# Tuning a minibinder against a deazaflavin-dependent oxidoreductase

The target is a nitroreductase family deazaflavin-dependent oxidoreductase from Blastococcus sp. TF02A-26: MAQYQQIDASLFGPDHVRRYRETDGEVGYLWNGVPILLLTTTGRKSGEPRTTPLIFTPHGSDFLVVASQGGAPTHPNWYLNLLERPDAEIQVKADRFPVRARTAGDDERTRLWDVVRGPWPNYDVYQERTDRVIPVVVLTPAGRTPRG

The starting binder has 93 residues: GAEDLLDLLDKEDVEFAKEIYILEYDDYVLFVQLFKNGVKIVKIDKNKEKEVLLDDSNIYKEDEERDSQLEKELAQAMIDYQKAIGGKVEKYK

The two are predicted to dock like this:
Amino acid sequence: MAQYQQIDASLFGPDHVRRYRETDGEVGYLWNGVPILLLTTTGRKSGEPRTTPLIFTPHGSDFLVVASQGGAPTHPNWYLNLLERPDAEIQVKADRFPVRARTAGDDERTRLWDVVRGPWPNYDVYQERTDRVIPVVVLTPAGRTPRG
Amino acid sequence: GAEDLLDLLDKEDVEFAKEIYILEYDDYVLFVQLFKNGVKIVKIDKNKEKEVLLDDSNIYKEDEERDSQLEKELAQAMIDYQKAIGGKVEKYK
């Protein structure tokens, strides 16, 4: 008989971010068996930094994140923030660095969906629950001196 | 049924939740409440004792810039898992 899995209430929202940062991801990097990064965007309404823990998938030099909201009908705020200002920061374990975000285009999204649903097959269920096309966001490391 | 236990939940939470799933187990029920920008999970056992397992609800601040994405993803995964193992799941709203 399956039993309810204990939820660690101290590992969500601001507490997840705080503990992740304090421990360089020793607490919070693995969440339900999948890796988490911290994404910091500029709040489009407030102008303040907004940090959201997200499942991510490495892809070459990039990091993929999915604007799923568990299949909710509206985009998450972090995605809307990136549409206005695509410069952001991520933290992966102890490493913090700037990134530039872009939304995967139609054909690219189809291919990248196959990549992101591997570790987290639930993304398919989330997409079925909503009419919005759930974006796949490509985060490319930035902050190196321009080559030209 | 388990739906009768809804009277033990916060009335505003029930009113403002976008979705509520009822997951039934042998000795307790979980109410998984999904809000626009939040999640609340309440356990009610057979003695009608209530325990809030996760409270990341934002039902009064709809234009808040906060995200509850991992919390919503976890809640949906719990629902999906209960269905996959043949457990009792009901969608109330």

The binder's helix 3 lies against target Y4, F12, W31, S68 and Y126, while the preceding loop reaches target K45, S46, R50 and N77. Below, residues belong to the binder unless marked as the target's.

All structures and outcomes here are computed; none comes from an experiment. Each step mutates the best design so far, the incumbent, and is compared with it.

## Step 1: K36P

Problem: Loop residue K36 has no lasting target contact. Does proline make the binder less sticky?

Solution: No, it is predicted to be about equally sticky. Proline also stays clear of the target, which probably explains the tolerance. The starting design remains the incumbent.

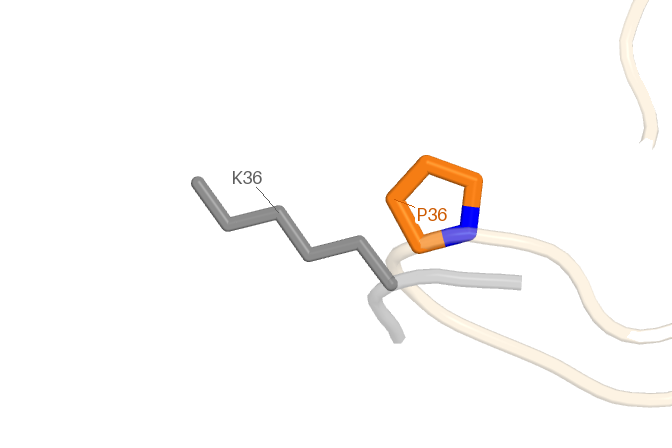
K36P, with no target residue near enough to draw; close-ups show old side chains gray, new ones orange and target residues blue. Throughout, dashed lines are the polar contacts of just the one model drawn; the description keeps to bonds found in a majority of the models.

## Step 2: R66Y

Problem: Loop residue R66 hydrogen-bonds through its backbone to target N77. True or false: tyrosine would cost binding.

Solution: False; predicted binding improves greatly, and R66Y is carried forward. Y66 makes the same backbone bond, so the contacts do not explain the gain. Removing a positive charge near target R50 may help.

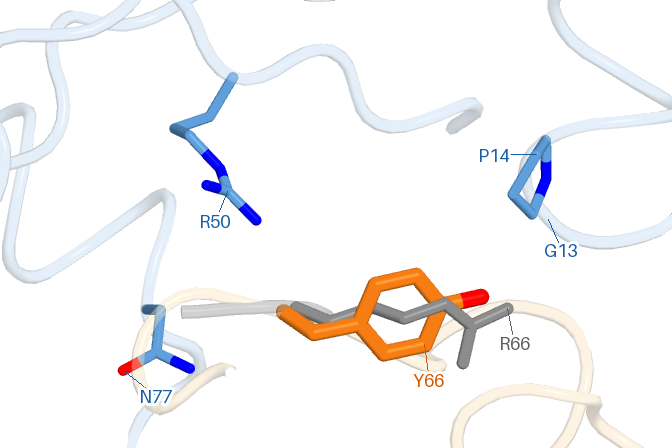
R66Y with target G13, P14, R50 and N77.

## Step 3: L53Y+E65D+Y66V+Q76M

Problem: Strand residue L53 touches target I7, Y66 bonds to target N77, and helical Q76 meets target G70 and Y126. Loop residue E65 hydrogen-bonds to the backbone of target R44, K45 and S46 and pairs with target R50. Which way does affinity move?

Solution: Downward, in the prediction. D65 keeps the salt bridge but loses those backbone bonds, perhaps because aspartate is too short. Y53 only grazes target I7, and V66 gives up the tyrosine ring, so blame may be shared.

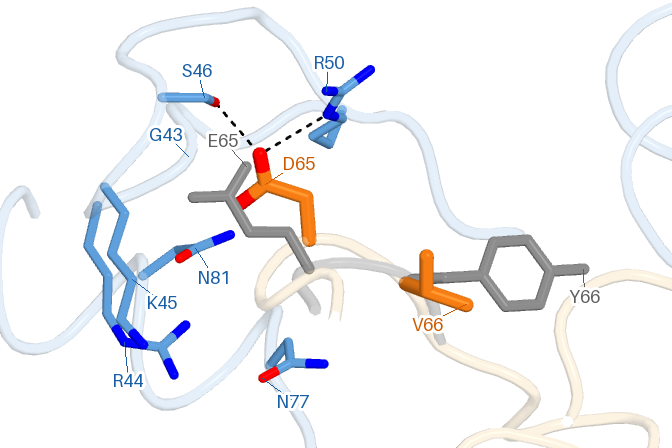
E65D and Y66V with target R44, K45, S46, R50 and N77.

## Step 4: D80G

Problem: D80, in helix 3, rests against target V125. Is the glycine variant less sticky?

Solution: No, modelled stickiness is about the same. The contact disappears, suggesting that it contributes little. The incumbent stands.

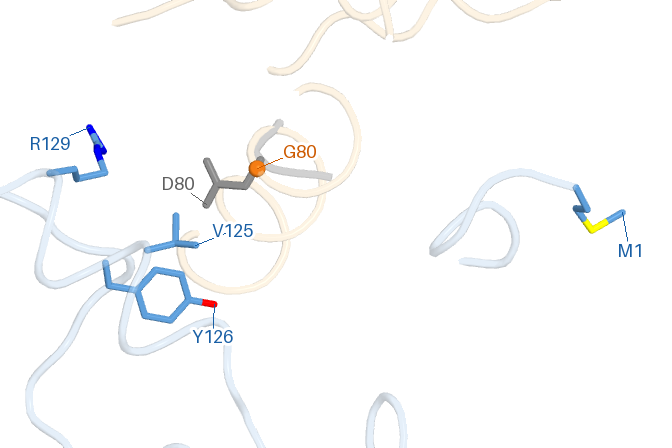
D80G with target V125, Y126 and R129.

## Step 5: L54W+N58I+D67W+D80M

Problem: Strand residue L54 touches target F12, loop residue N58 skims target P14, and D80 meets target V125. Loop residue D67 hydrogen-bonds to the backbone of target N77 and W78. True or false: these mutations cost binding.

Solution: True, predicted binding falls sharply. W67 lies against the target without those bonds, and M80's added contacts do not compensate. Tryptophan cannot accept backbone hydrogen bonds as a carboxylate does, making D67W a plausible culprit, though it is not isolated.

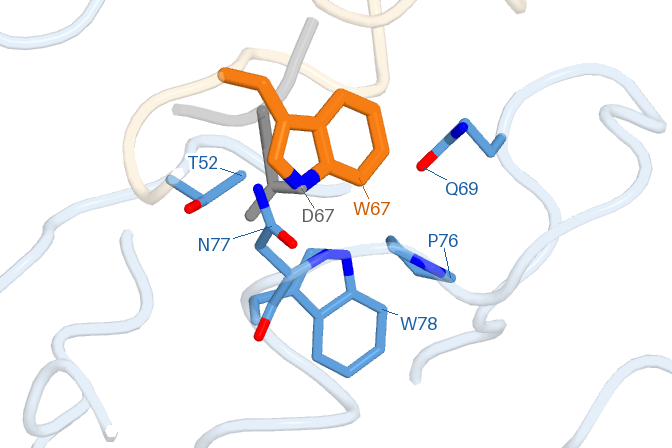
D67W with target P76, N77 and W78.

## Step 6: Y21F+I41V+E71R+A77D

Problem: Strand residues Y21 and I41 graze target R129 and I7, respectively. In helix 3, E71 touches target F12 and bonds to target G13's backbone, while A77 sits near target W120. Where does affinity go?

Solution: Far downward, as computed. R71 loses the backbone bond, and F21 and V41 lose touch. D77 gains hydrogen bonds to target N122 and Y126, but burying its charge among aromatic rings may cost more than they return.

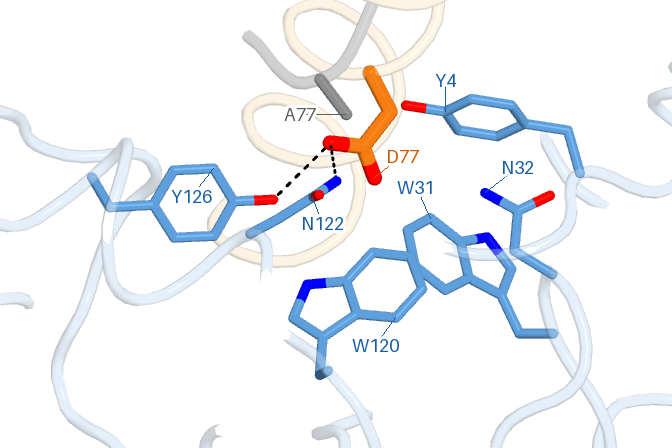
A77D with target Y4, W120, N122 and Y126.

## Step 7: E65A+L70Y+D80N+A84R

Problem: E65 grips the target's R44–S46 loop. Along helix 3, L70 nestles among target F12, W31, I36, P53 and I55, D80 touches target V125, and A84 touches target M1. Does the binder become less sticky?

Solution: Yes, far less in the prediction, with no reliable placement on the target. Alanine removes E65's carboxylate and tyrosine may overfill the leucine pocket, but their effects cannot be separated.

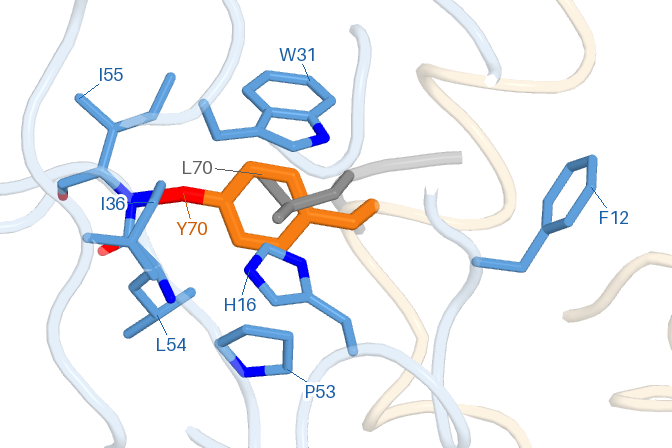
L70Y with target F12, W31, I36, P53 and I55.

## Step 8: D63E

Problem: Loop residue D63 forms a salt bridge with target R50. True or false: glutamate would cost binding.

Solution: True, predicted binding drops. E63 keeps the charge yet only brushes target R50. The extra methylene probably moves the carboxylate out of position.

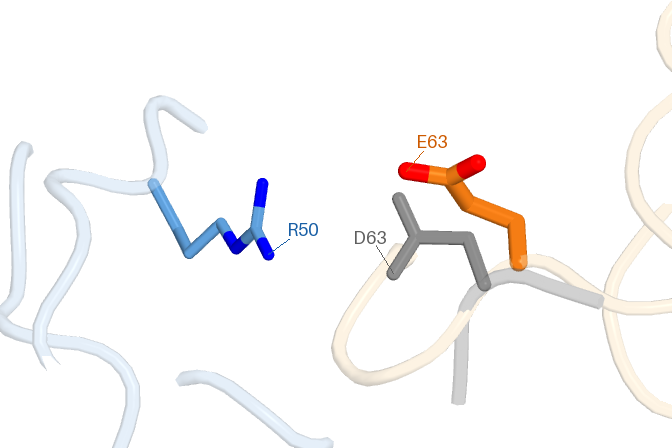
D63E with target R50.

## Step 9: I41M+L53F+D67R+E73Y

Problem: I41 and L53 border target I7, and D67 bonds to target N77 and W78. E73, in helix 3, hydrogen-bonds to target S68 and target G70's backbone. Which direction does affinity take?

Solution: Steeply downward in the model, leaving no trustworthy complex to inspect. Replacing carboxylates at both 67 and 73 with bulky side chains plausibly disrupts their hydrogen bonding.

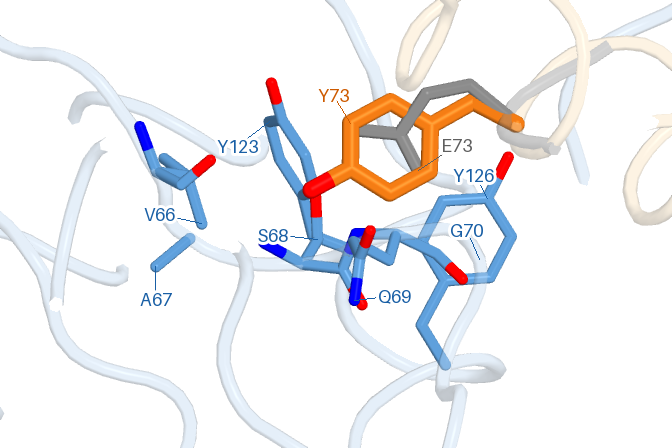
E73Y, overlaid on the earlier design's pose, with target S68, G70 and Y126.

## Step 10: Y21F+Y66D+Q69Y+E71D

Problem: Y21 skims target R129, Y66 bonds to target N77, and E71 meets target F12 and G13. Helical Q69 hydrogen-bonds to target V66, S68 and W78. Is this variant less sticky?

Solution: Yes, it is expected to be much less sticky. Y69 loses the bond to target W78, D71 leaves target F12, and D67's packing loosens. The large ring at 69 may crowd its neighbors, although losing Y66 could matter too.

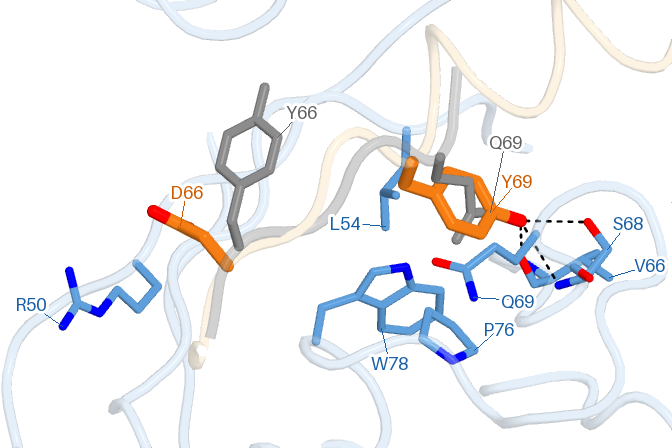
Q69Y and Y66D with target R50, V66, S68 and W78.

## Step 11: Y21E+I41V+E73P+L74H

Problem: Y21 and I41 touch the target lightly, E73 bonds to target S68 and G70, and helical L74 lies against target I7, F12 and W31. True or false: these mutations cost binding.

Solution: True, the predicted loss is large, and the binder's placement becomes uncertain. Proline may distort helix 3, and histidine brings polarity to a greasy patch; either could be responsible.

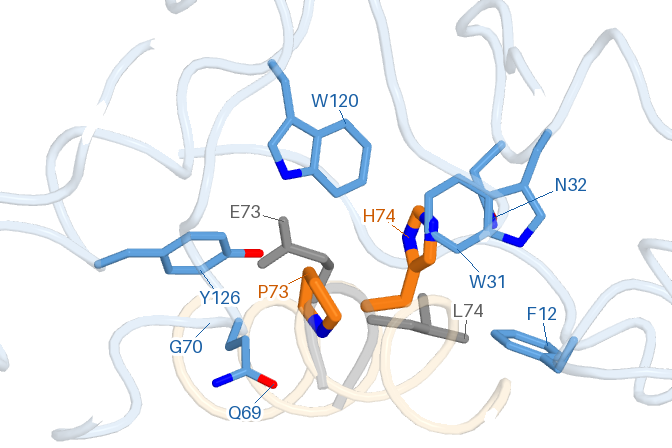
E73P and L74H, overlaid on the earlier design's pose, with target F12, W31, G70 and Y126.

## Step 12: E73R

Problem: Besides bonding to target S68 and G70, E73 lies against target Q69 and Y126. Which way does arginine move affinity?

Solution: Far downward, by prediction, with no dependable bound arrangement. This mutation alone is enough, probably because a long, positive hydrogen-bond donor cannot replace an acceptor facing the target's hydroxyl and backbone amide.

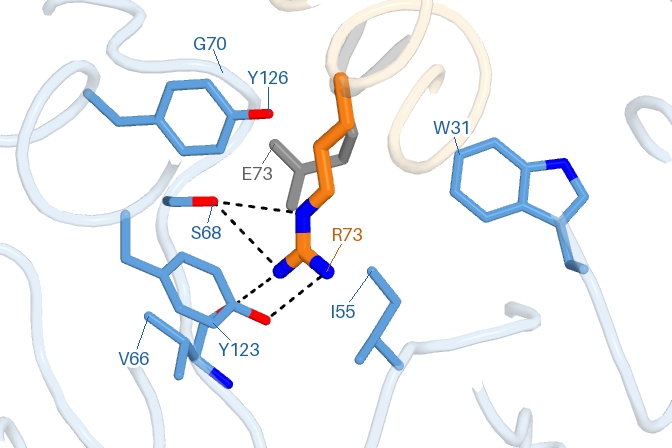
E73R with target S68, G70, Y123 and Y126.

## Step 13: D63N+K72L+E73M+Y81M

Problem: D63 pairs with target R50. In helix 3, K72 touches target Q69, E73 bonds to target S68 and G70, and Y81 touches target Q3. Does stickiness fall?

Solution: Yes, modelled stickiness falls greatly. Neutral N63 loses its salt bridge. M73 settles against target W120, Y123 and Y126 but gives up the side-chain hydrogen bonds, suggesting that packing poorly replaces these polar contacts.

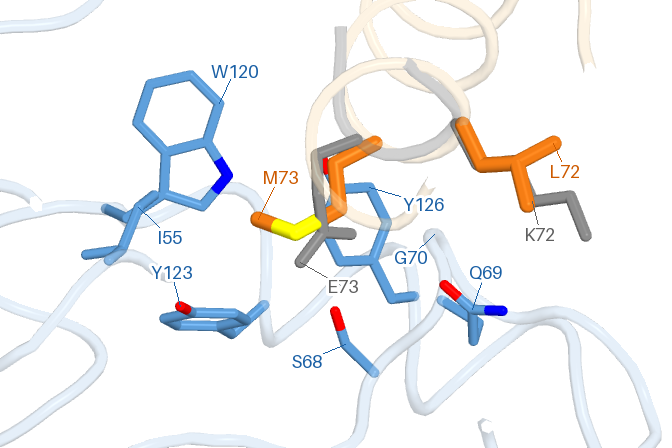
E73M and K72L with target S68, Q69, W120, Y123 and Y126.

## Step 14: L53F+Y66L+E73L+Q76N

Problem: L53 touches target I7, Y66 bonds to target N77, E73 bonds to target S68 and G70, and Q76 lies against target Y126. True or false: binding suffers.

Solution: True, computed binding is much weaker. N76 gains hydrogen bonds to target G70 and R129, but L73 cannot make the carboxylate's bonds. That loss is a likely cause, possibly compounded by removing Y66.

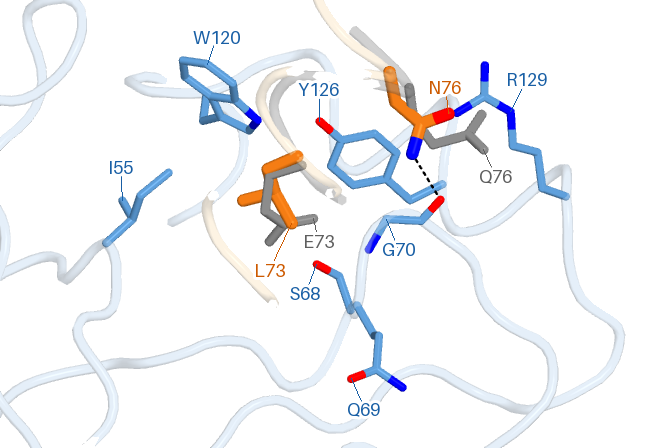
E73L and Q76N with target S68, G70, Y126 and R129.

## Step 15: E64M+E65M+D80M+Y81F

Problem: Loop residues E64 and E65 form salt bridges with target K45 and R50, respectively. D80 touches target V125, and Y81 touches target Q3. Where does affinity go?

Solution: Downward, in the model. Both salt bridges vanish, as does D63's, and M65 merely leans on target R50. Methionine seems a poor match for this basic patch.

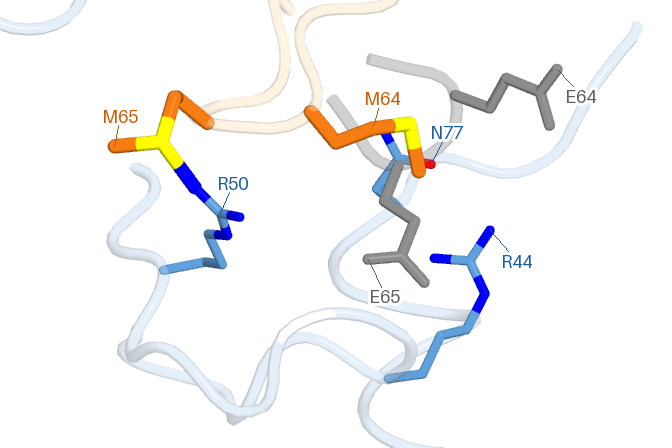
E65M and E64M, with the old binder overlaid on the new pose, beside target R44, R50 and N77.

## Step 16: E65L

Problem: E65 hydrogen-bonds to the target's R44–S46 loop and pairs with target R50. Is the leucine variant less sticky?

Solution: Yes, it is predicted to be less sticky. L65 retains only nonpolar contact with target R50. Together with the aspartate, alanine and methionine variants, this suggests that the position needs both glutamate's charge and its reach.

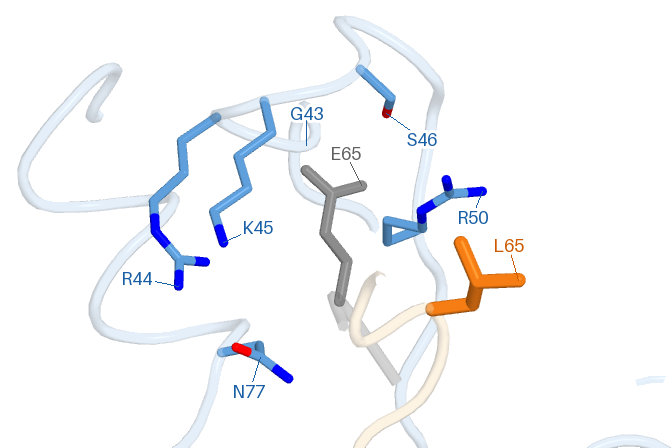
E65L with target R44, K45, S46 and R50.

## Step 17: L34I+K72F+E73D+Q76V

Problem: Strand residue L34 has no lasting contact, K72 touches target Q69, E73 bonds to target S68 and G70, and Q76 meets target G70 and Y126. True or false: these mutations cost binding.

Solution: False; predicted binding improves, and all four are carried forward. D73 preserves the hydrogen bonds, apparently because a shorter carboxylate still reaches. F72 lies against target Q69, V76 adds contact with target R129, and I34 grazes that arginine. Better packing may help, but no single mutation can be credited.

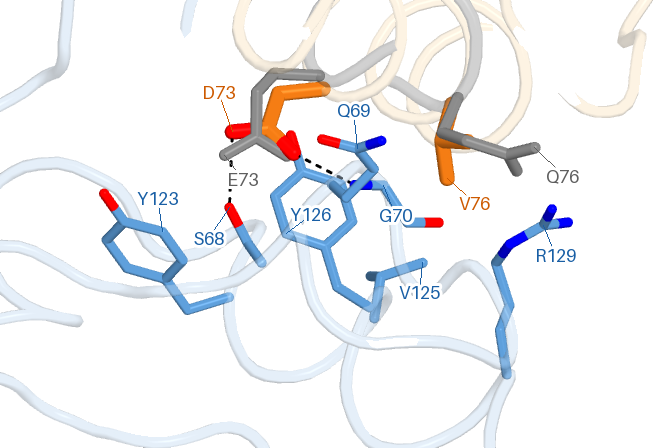
E73D and Q76V with target S68, G70, Y126 and R129.

## What the target wants

The best design is L34I+R66Y+K72F+E73D+Q76V, predicted with a confident interface and far better binding than the start: GAEDLLDLLDKEDVEFAKEIYILEYDDYVLFVQIFKNGVKIVKIDKNKEKEVLLDDSNIYKEDEEYDSQLEFDLAVAMIDYQKAIGGKVEKYK

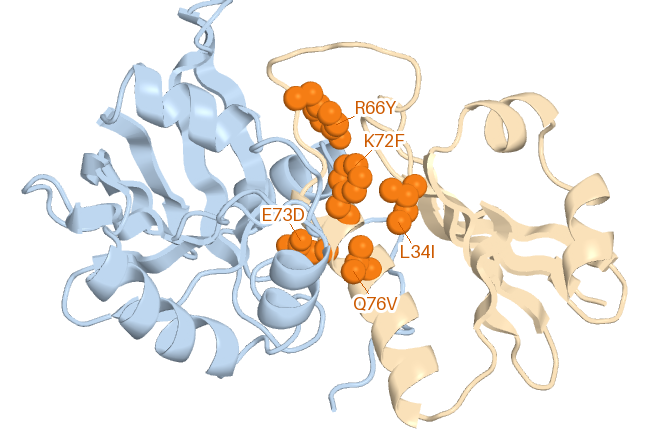
The final complex, with the target pale blue, the binder pale orange and side chains that differ from the start as orange spheres.

The predictions favor an acidic loop with well-matched lengths: D63 facing target R50, and E65 reaching both that arginine and the target's R44–S46 backbone. Tyrosine is favored over arginine at 66, for reasons that remain unclear. In helix 3, they favor a carboxylate at 73, aspartate or glutamate, for target S68 and G70.

Evidence from combined mutations is less direct, but favors keeping E64, D67, Q69 and E71 for their polar contacts, and L70 and L74 against the hydrophobic patch around target W31. Nonpolar residues fit at 72 and 76, while positions 36 and 80 tolerate proline and glycine, respectively.

The predictions argue against reversing the charge at 73, lengthening D63 or trading hydrogen-bonded carboxylates for hydrophobic bulk. More tentatively, they discourage enlarging Q69 or L70 and burying a charge at 77.